# Mutational analysis of a minibinder against ribosomal-protein-alanine N-acetyltransferase

The target was ribosomal-protein-alanine N-acetyltransferase, an enzyme that acetylates protein amino termini. Its site spanned helices, loops and strands, mixing aromatic and aliphatic side chains with charged ones.

Target sequence: MIRRCTEEDIPQVAEIENLSFSRPYPAFVFKKYLRARFLVHEEEGKITGYIIGVKMGSKGIIISLAVHPEYRGKGHGKKLIEELVRIMDAGIIELQVRRSNTEALKFYQSVGFERKGILPAYYGDGEDAVVMFMKKG

Starting binder, 79 residues: MKTRKEILKAIVEKVMEAQGKPQAERQDVIDEMLELAEKLGNERLLKAVKRLQRVNEDPQGDFDQALQEFFGEITNLFR

Folding the sequences together gives this model.
């Protein structure tokens, strides 16, 4: 089931983060986002994935999305996106992906995102970001 | 001497500090954020702090929205 993240969920969210990214967010970043649209996918008491979104005017931004490696390929990421899009009620949803992260680019394309452009030297190590967007009709 | 990660964490702590302050008390926190952003050497972040300062100086400015946007800029730098 998908529900709002609570502070008690942060250790499991941080575990997923550490397993998913070479440069994981520290736990205090997740705490700051608890007041945002921060959702978790839960299955039998285990957090299997999370998504964080913010609304900026009429636009929604996906800050981060990750699924626990043991639960990938089961549609949990797509379900998290769908629920976030529903509750955000934004005309356009955007996100950024490292230009080198072809797996994430393919995933977002498969769920309806399209490339919008490039942000040069966006990440801390100087890598470009691909901006992707989805229109919500 | 602070590492890059320590500077980023310090900036996040300043974001939380600014969020709790009335307009008249924010400038000192913003000045510290400017110093930290300058030490980091990241032009996008420095521009974002300067934008935050301009919003704080505007009586009609939406500081909470600007701070949320600024925090988004920082979180991307952790990656």

All structures and outcomes were computed, and none was measured.

Initially, binder helix 1 lay against target F28 and K32, helix 4 covered target Y25, V29 and Y33, and the binder's terminal R79 reached target E17. Mutations always refer to the binder, and each round was built on and compared with the running best.

## 1. M16N

Against the starting design, M16N was predicted to leave binding about the same. M16 in helix 1 had packed on target K32, whereas N16 hydrogen-bonded to it, and binder T75 gained contact with target I63. Lysine offers both a hydrocarbon stem and a polar tip, which may explain the even trade. M16 was retained.

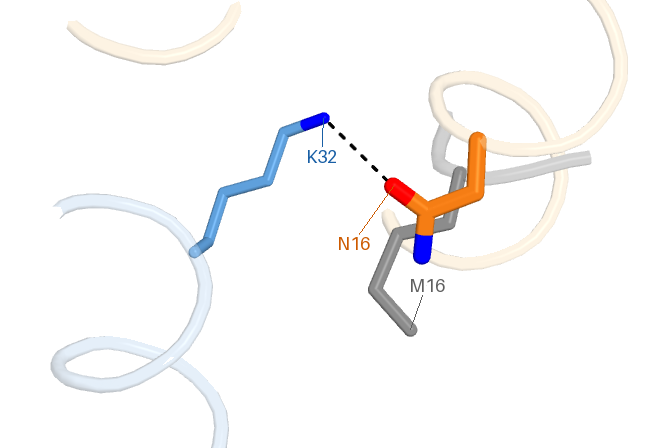
M16N beside target K32, with the old side chain in gray, the new one in orange and target residues in blue, as in all close-ups. Dashes in these pictures mark polar contacts in a single prediction; the text counts only contacts that most of the models share.

## 2. Q19D+K47A+N76L

Q19D+K47A+N76L strengthened predicted binding to the target. Loop residue 19 exchanged a hydrogen bond to target K32 for a salt bridge, while position 47 in helix 3 made no steady contact in either form. In helix 4, N76 had hydrogen-bonded to and packed on target Y122; L76 instead rested on the nonpolar target I63, and binder L77 took up Y122.

Binder T75 and R79 gained hydrogen bonds involving backbone atoms, to target Y25 and R23 respectively, while binder F78 left target F28 and V29. Charge pairing and hydrophobic packing were both plausible contributors, but no mutation was isolated. All three were carried forward.

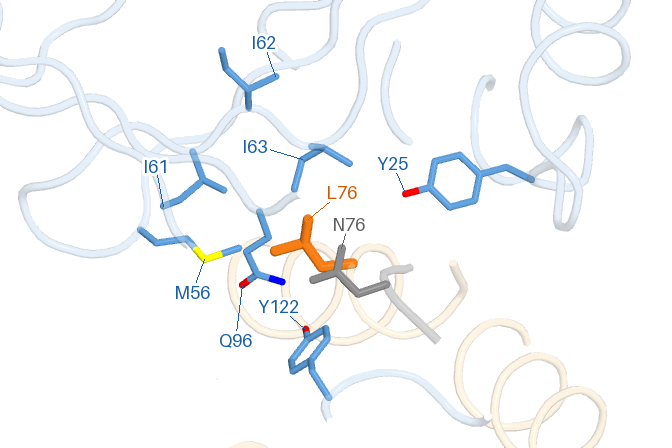
N76L near target I63, Q96 and Y122.

## 3. Q68L

Following Q68L, the binder was expected to bind far less tightly, and no reliable pose was obtained. Q68 in helix 4 had made no steady target contact, so the contacts did not explain the loss. The mutation was set aside.

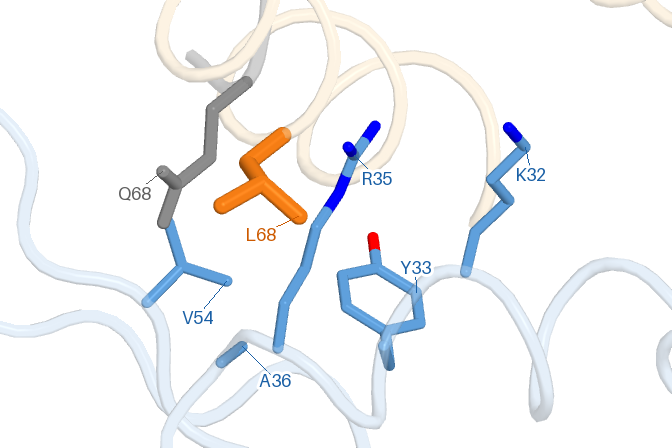
Q68L near target Y33, A36 and V54.

## 4. R79E

With R79E, the target was predicted to be held far more weakly, with no dependable pose. R79 had formed a salt bridge with target E17, packed on target F21, Y25 and Y123, and hydrogen-bonded to target S64, R23 and R98. Glutamate is shorter and would probably be repelled by E17. R79 was kept.

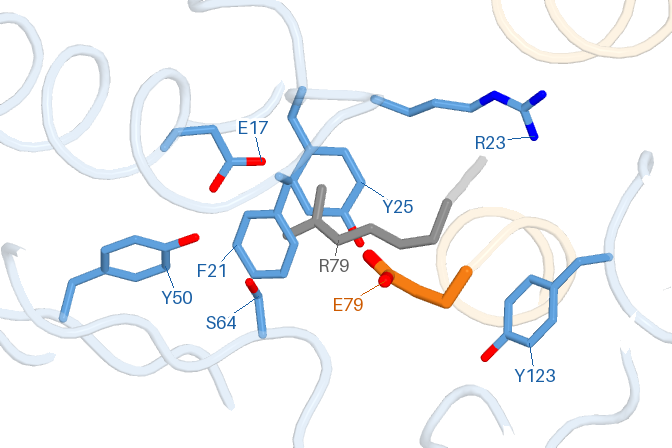
R79E laid onto the earlier design's pose, near target E17, F21, Y25 and S64.

## 5. E69Q

Our calculations indicated that E69Q disfavored complex formation. E69 in helix 4 had packed on target M56 and hydrogen-bonded to the backbone of target G57; Q69 kept only the packing. Because the two side chains are similar in size, the loss of charge was a likely cause. E69 remained.

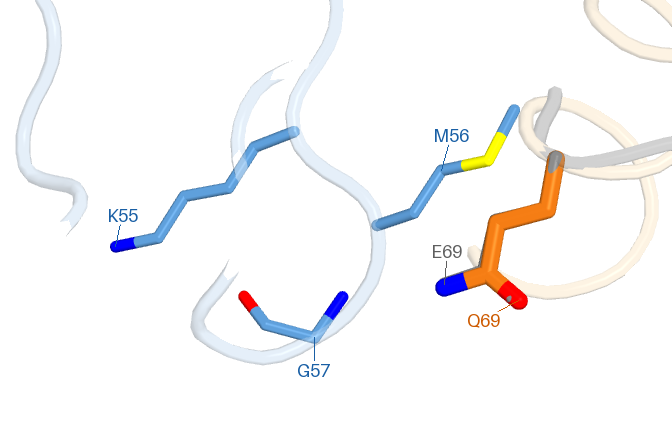
E69Q beside target K55, M56 and G57.

## 6. G72A+L76F+L77F

Against the running best, G72A+L76F+L77F was predicted to give a poorer binder. All three lay in helix 4, where position 72 only grazed the target before and after. F76 extended the packing from target I63 to I61 and Y122, but F77 lost the contact L77 had made with Y122.

Binder F78 regained target F28, but binder R4 left target G124, and the hydrogen bonds that binder T75 and R79 had gained in round 2 disappeared. The added bulk may have shifted the helix, although no single mutation could be blamed. None was adopted.

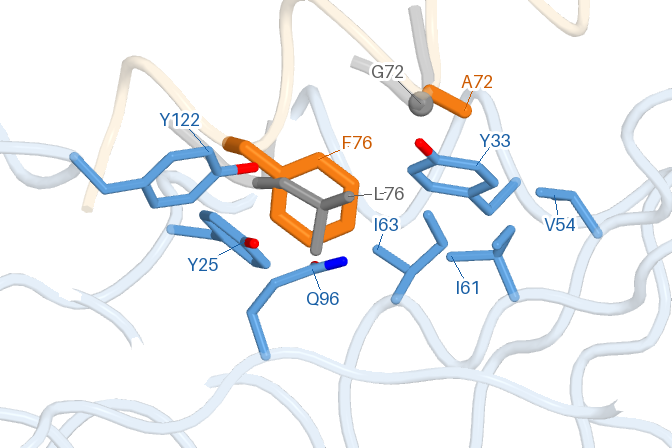
L76F and G72A near target Y33, I61, I63 and Y122.

## 7. T75W

T75W greatly weakened predicted binding, and the complex could not be modelled reliably. T75 in helix 4 had both packed on and hydrogen-bonded to target Y25 and Y33. Tryptophan lacks the hydroxyl and was probably too large for the space between these rings. T75 was retained.

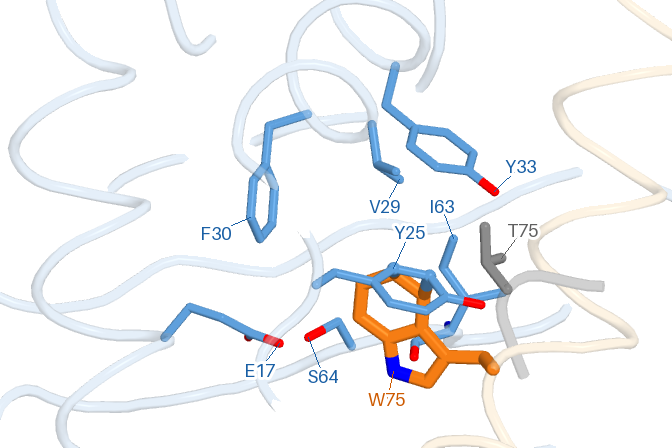
T75W among target Y25, V29, Y33 and I63.

## 8. F78Y

Following F78Y, the binder was expected to bind more tightly. At the end of helix 4, Y78 preserved the packing of F78 on target Y25 and P26 and added a backbone hydrogen bond with target R23.

Elsewhere, binder R44 hydrogen-bonded to target Q96, binder Q65 did so to the backbone of target K55, and binder Q68 packed on target A36. These scattered gains suggested that the more polar ring had changed how the binder sat. F78Y joined the running best.

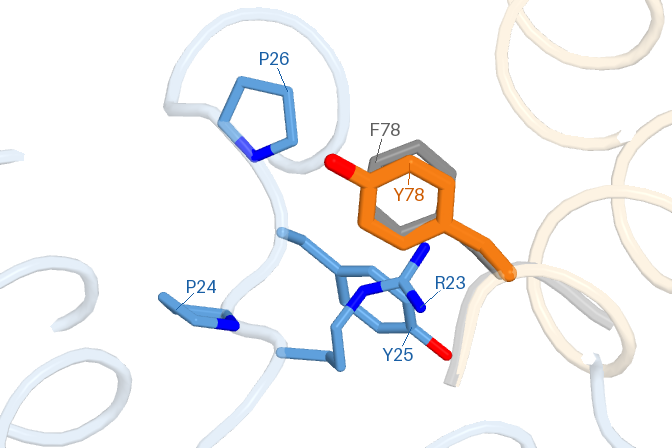
F78Y beside target R23, P24, Y25 and P26.

## 9. R79M

With R79M, the target was predicted to be held far more weakly, and no credible pose emerged. Methionine is long enough to pack on aromatic rings but cannot reproduce the salt bridge to target E17 or arginine's side-chain hydrogen bonds. Together with round 4, this suggested that the positively charged head group itself mattered. R79 stayed.

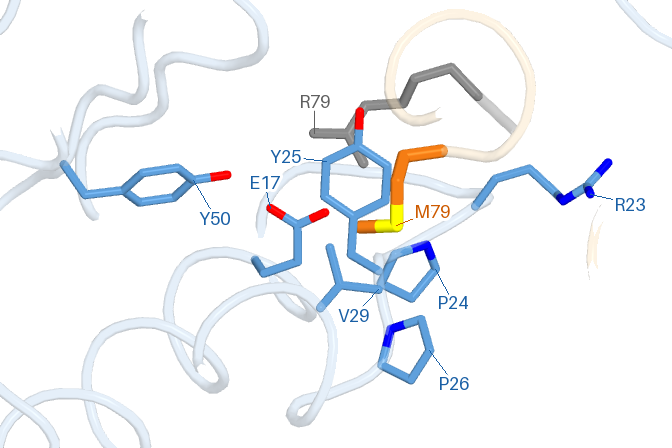
R79M laid onto the earlier design's pose, near target E17, R23 and Y25.

## 10. E32D+G61A+E69A

Our calculations indicated that E32D+G61A+E69A disfavored complex formation. Binder positions 32, in helix 2, and 61, in a loop, had no steady target contact before or after. A69 still packed on target M56 but lost the contacts E69 had made with target K55 and G57. The hydrogen bonds from binder R44 and Q65 also disappeared. E69A was the likeliest cause, though this round did not isolate it, and the set was dropped.

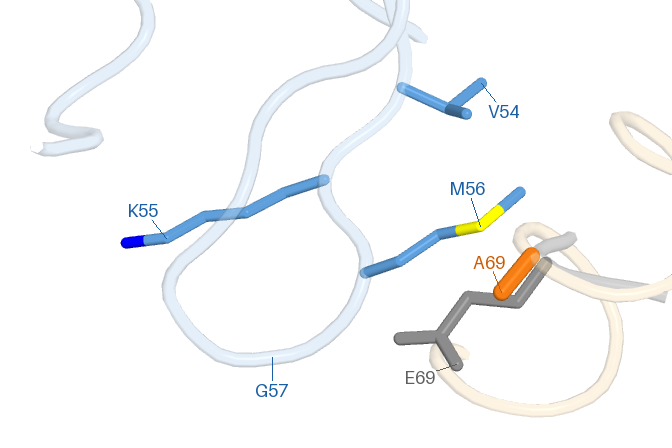
E69A near target V54, K55, M56 and G57.

## 11. Q68L

Against the running best, which now carried Y78, Q68L was predicted to give a better binder. Q68 had packed on target A36 and V54, and L68 added target Y33, a largely nonpolar patch suited to leucine. Binder Y78 gained packing on target R23 and left P26, while binder E69 lost its hydrogen bond to target G57.

The same mutation had fared far worse in round 3, in a design that differed only at position 78. One inference was that leucine helped only once F78Y had brought position 68 against the target. Q68L was carried forward.

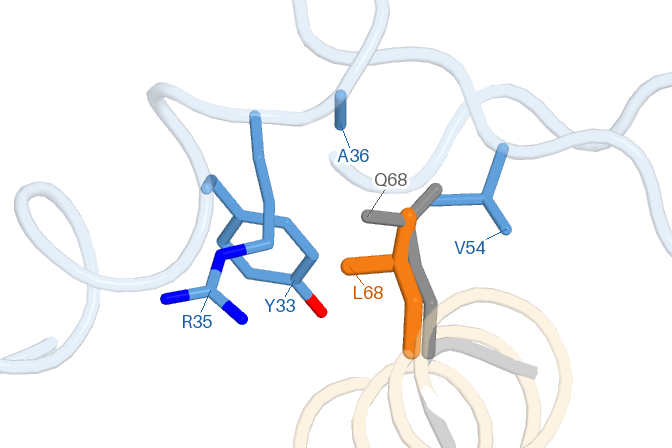
Q68L near target Y33, R35, A36 and V54.

## 12. R4Q+L67I+Y78F

R4Q+L67I+Y78F sharply weakened predicted binding and left no reliable pose. R4 in helix 1 had hydrogen-bonded to the backbone of target Y122 and packed on target Y123 and G124, while L67 in helix 4 had only brushed target K32. Y78F recreated the pairing of F78 with L68 from round 3, consistent with that result, but the other mutations could also have contributed. None was kept.

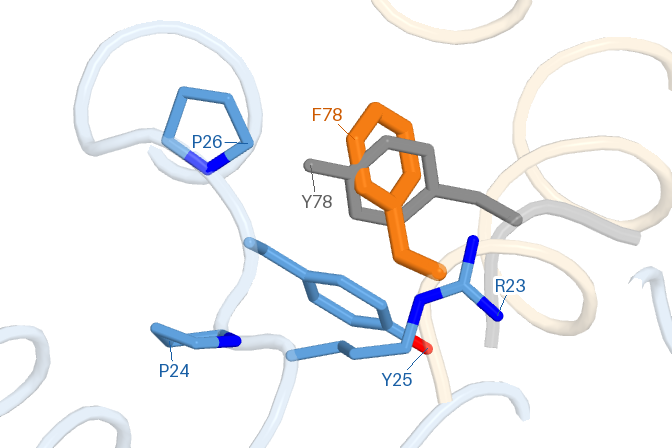
Y78F beside target R23, P24, Y25 and P26.

## 13. E69A

Following E69A alone, the binder was expected to bind less tightly. A69 kept target M56 but no longer reached target K55. Binder Y78 also lost its packing on target R23, while binder R44 gained target L119. The hydrogen bond to target G57 was already absent, so it could not explain this loss. A favorable negative charge near target K55 would fit both the alanine and glutamine results, although no salt bridge was seen. E69 was retained.

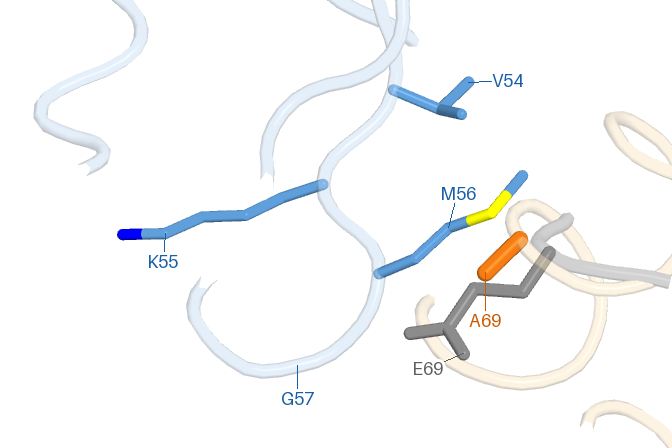
E69A beside target K55, M56 and G57.

## 14. E35A

With E35A, the target was predicted to be held about equally tightly. Neither side chain at this helix 2 position made steady target contact, consistent with the neutral result. The running best was unchanged.

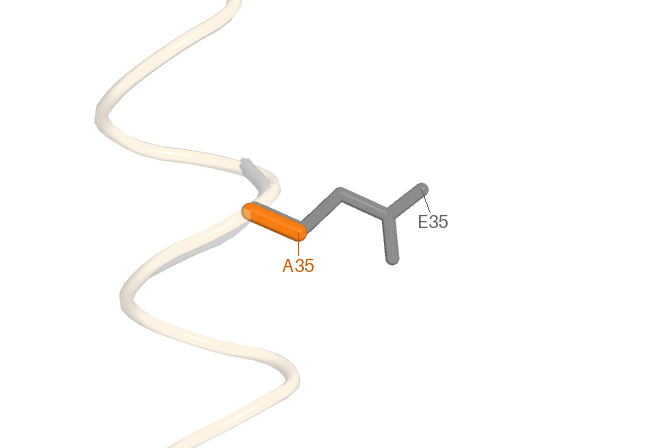
E35A, with no target residue close enough to be drawn.

## 15. Q60D

Our calculations indicated that Q60D was roughly neutral toward complex formation. This loop position lay away from the target in both forms, so the new charge had no evident partner. Q60 remained.

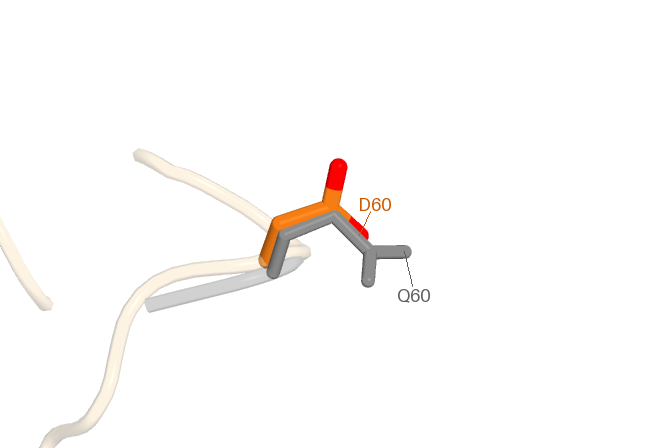
Q60D, with no target residue near enough to be shown.

## 16. D64E

Against the running best, D64E was predicted to leave binding essentially unchanged. D64 in helix 4 had made only marginal contact with target R35, and the longer E64 formed a salt bridge with it. Such a pair may gain little if it remains exposed to water. The mutation was not adopted.

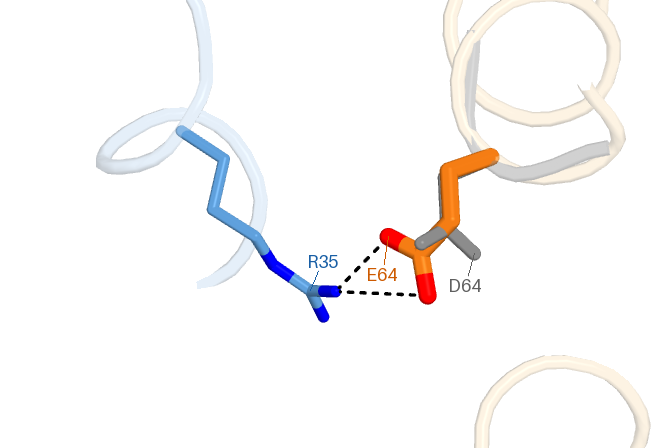
D64E beside target R35.

## 17. V15I

V15I left predicted binding much as it was. Both side chains at this helix 1 position merely skimmed target K32, so the extra carbon apparently found nothing new to pack on. V15 was kept.

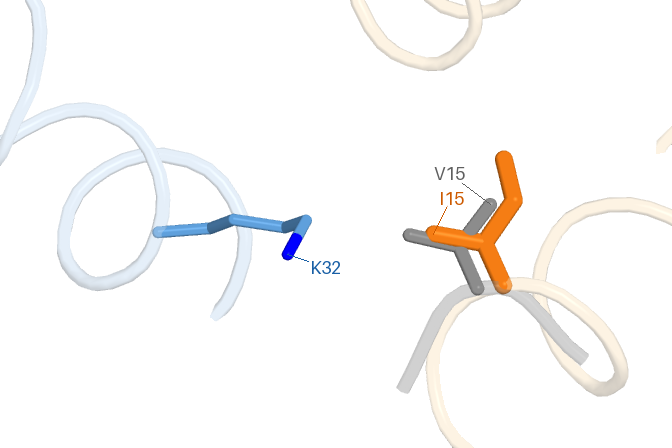
V15I near target K32.

## 18. M33L

Following M33L, the binder was expected to bind less tightly. Neither residue at this helix 2 position made steady target contact. Binder Y78 lost its packing on target R23, while binder F71 gained a backbone hydrogen bond with target Y33. Altered packing within the binder was possible, but the contacts gave no clear explanation. M33 was retained.

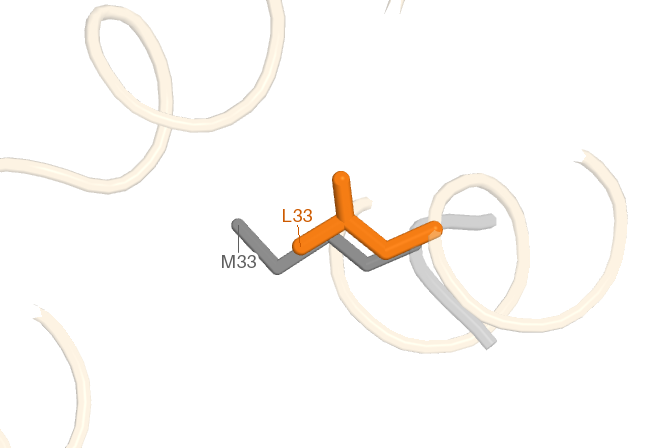
M33L, with no target residue close enough to be drawn.

## 19. Q65F+F71W+R79E

With Q65F+F71W+R79E, the target was predicted to be held far more weakly, with no trustworthy pose. In helix 4, Q65 had hydrogen-bonded to the backbone of target K55, and F71 had packed on target V29, K32 and Y33. R79E alone had caused a similar collapse in round 4, so little could be inferred about the two aromatic substitutions. The set was discarded.

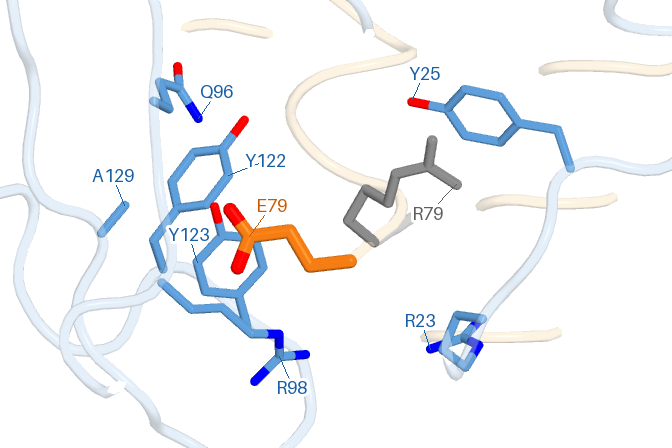
R79E laid onto the earlier design's pose, near target R23, Y25, R98 and Y123.

## The best design

The best design came from round 11 and carried Q19D+K47A+Q68L+N76L+F78Y. It was predicted to bind far better than the starting design, with a confidently modelled interface.

Final sequence: MKTRKEILKAIVEKVMEADGKPQAERQDVIDEMLELAEKLGNERLLAAVKRLQRVNEDPQGDFDQALLEFFGEITLLYR

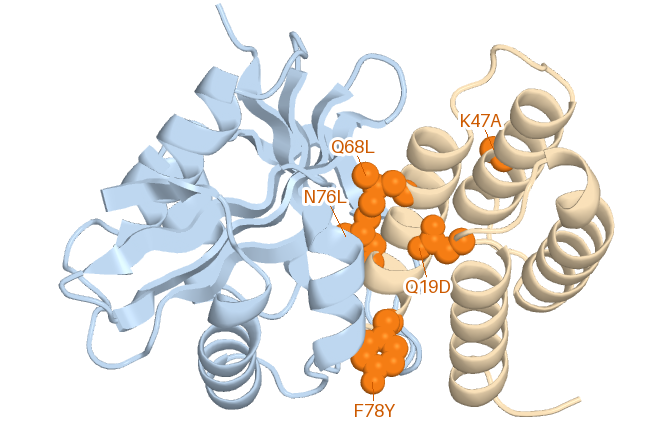
The final complex, with the target in pale blue, the binder in pale orange and side chains that differ from the start as orange spheres.

## What the target wants from a binder

The predictions favored an interface carried by binder helix 4 and the terminal residue. They called for arginine at 79 to pair with target E17, a small hydroxyl-bearing threonine at 75 against target Y25 and Y33, and glutamate at 69 beside target K55 and M56. Tyrosine was preferred at 78, beside target R23 and Y25. Leucine at 68 suited target Y33, A36 and V54, but only with Y78 present.

Other modelled contacts were not tested individually. Binder F71 covered target V29, K32 and Y33, binder L76 and L77 met target I63 and Y122, and binder R4 engaged the loop at target Y122. Binder D19 paired with target K32 and R35.

The predictions argued against reversing or removing the charge at 79, neutralizing 69, placing a bulky ring at 75, enlarging 72, 76 and 77 together, and changing binder M33 to leucine. The substitutions tried at binder positions 15, 16, 35, 60 and 64 made little predicted difference, even when they added a hydrogen bond or salt bridge.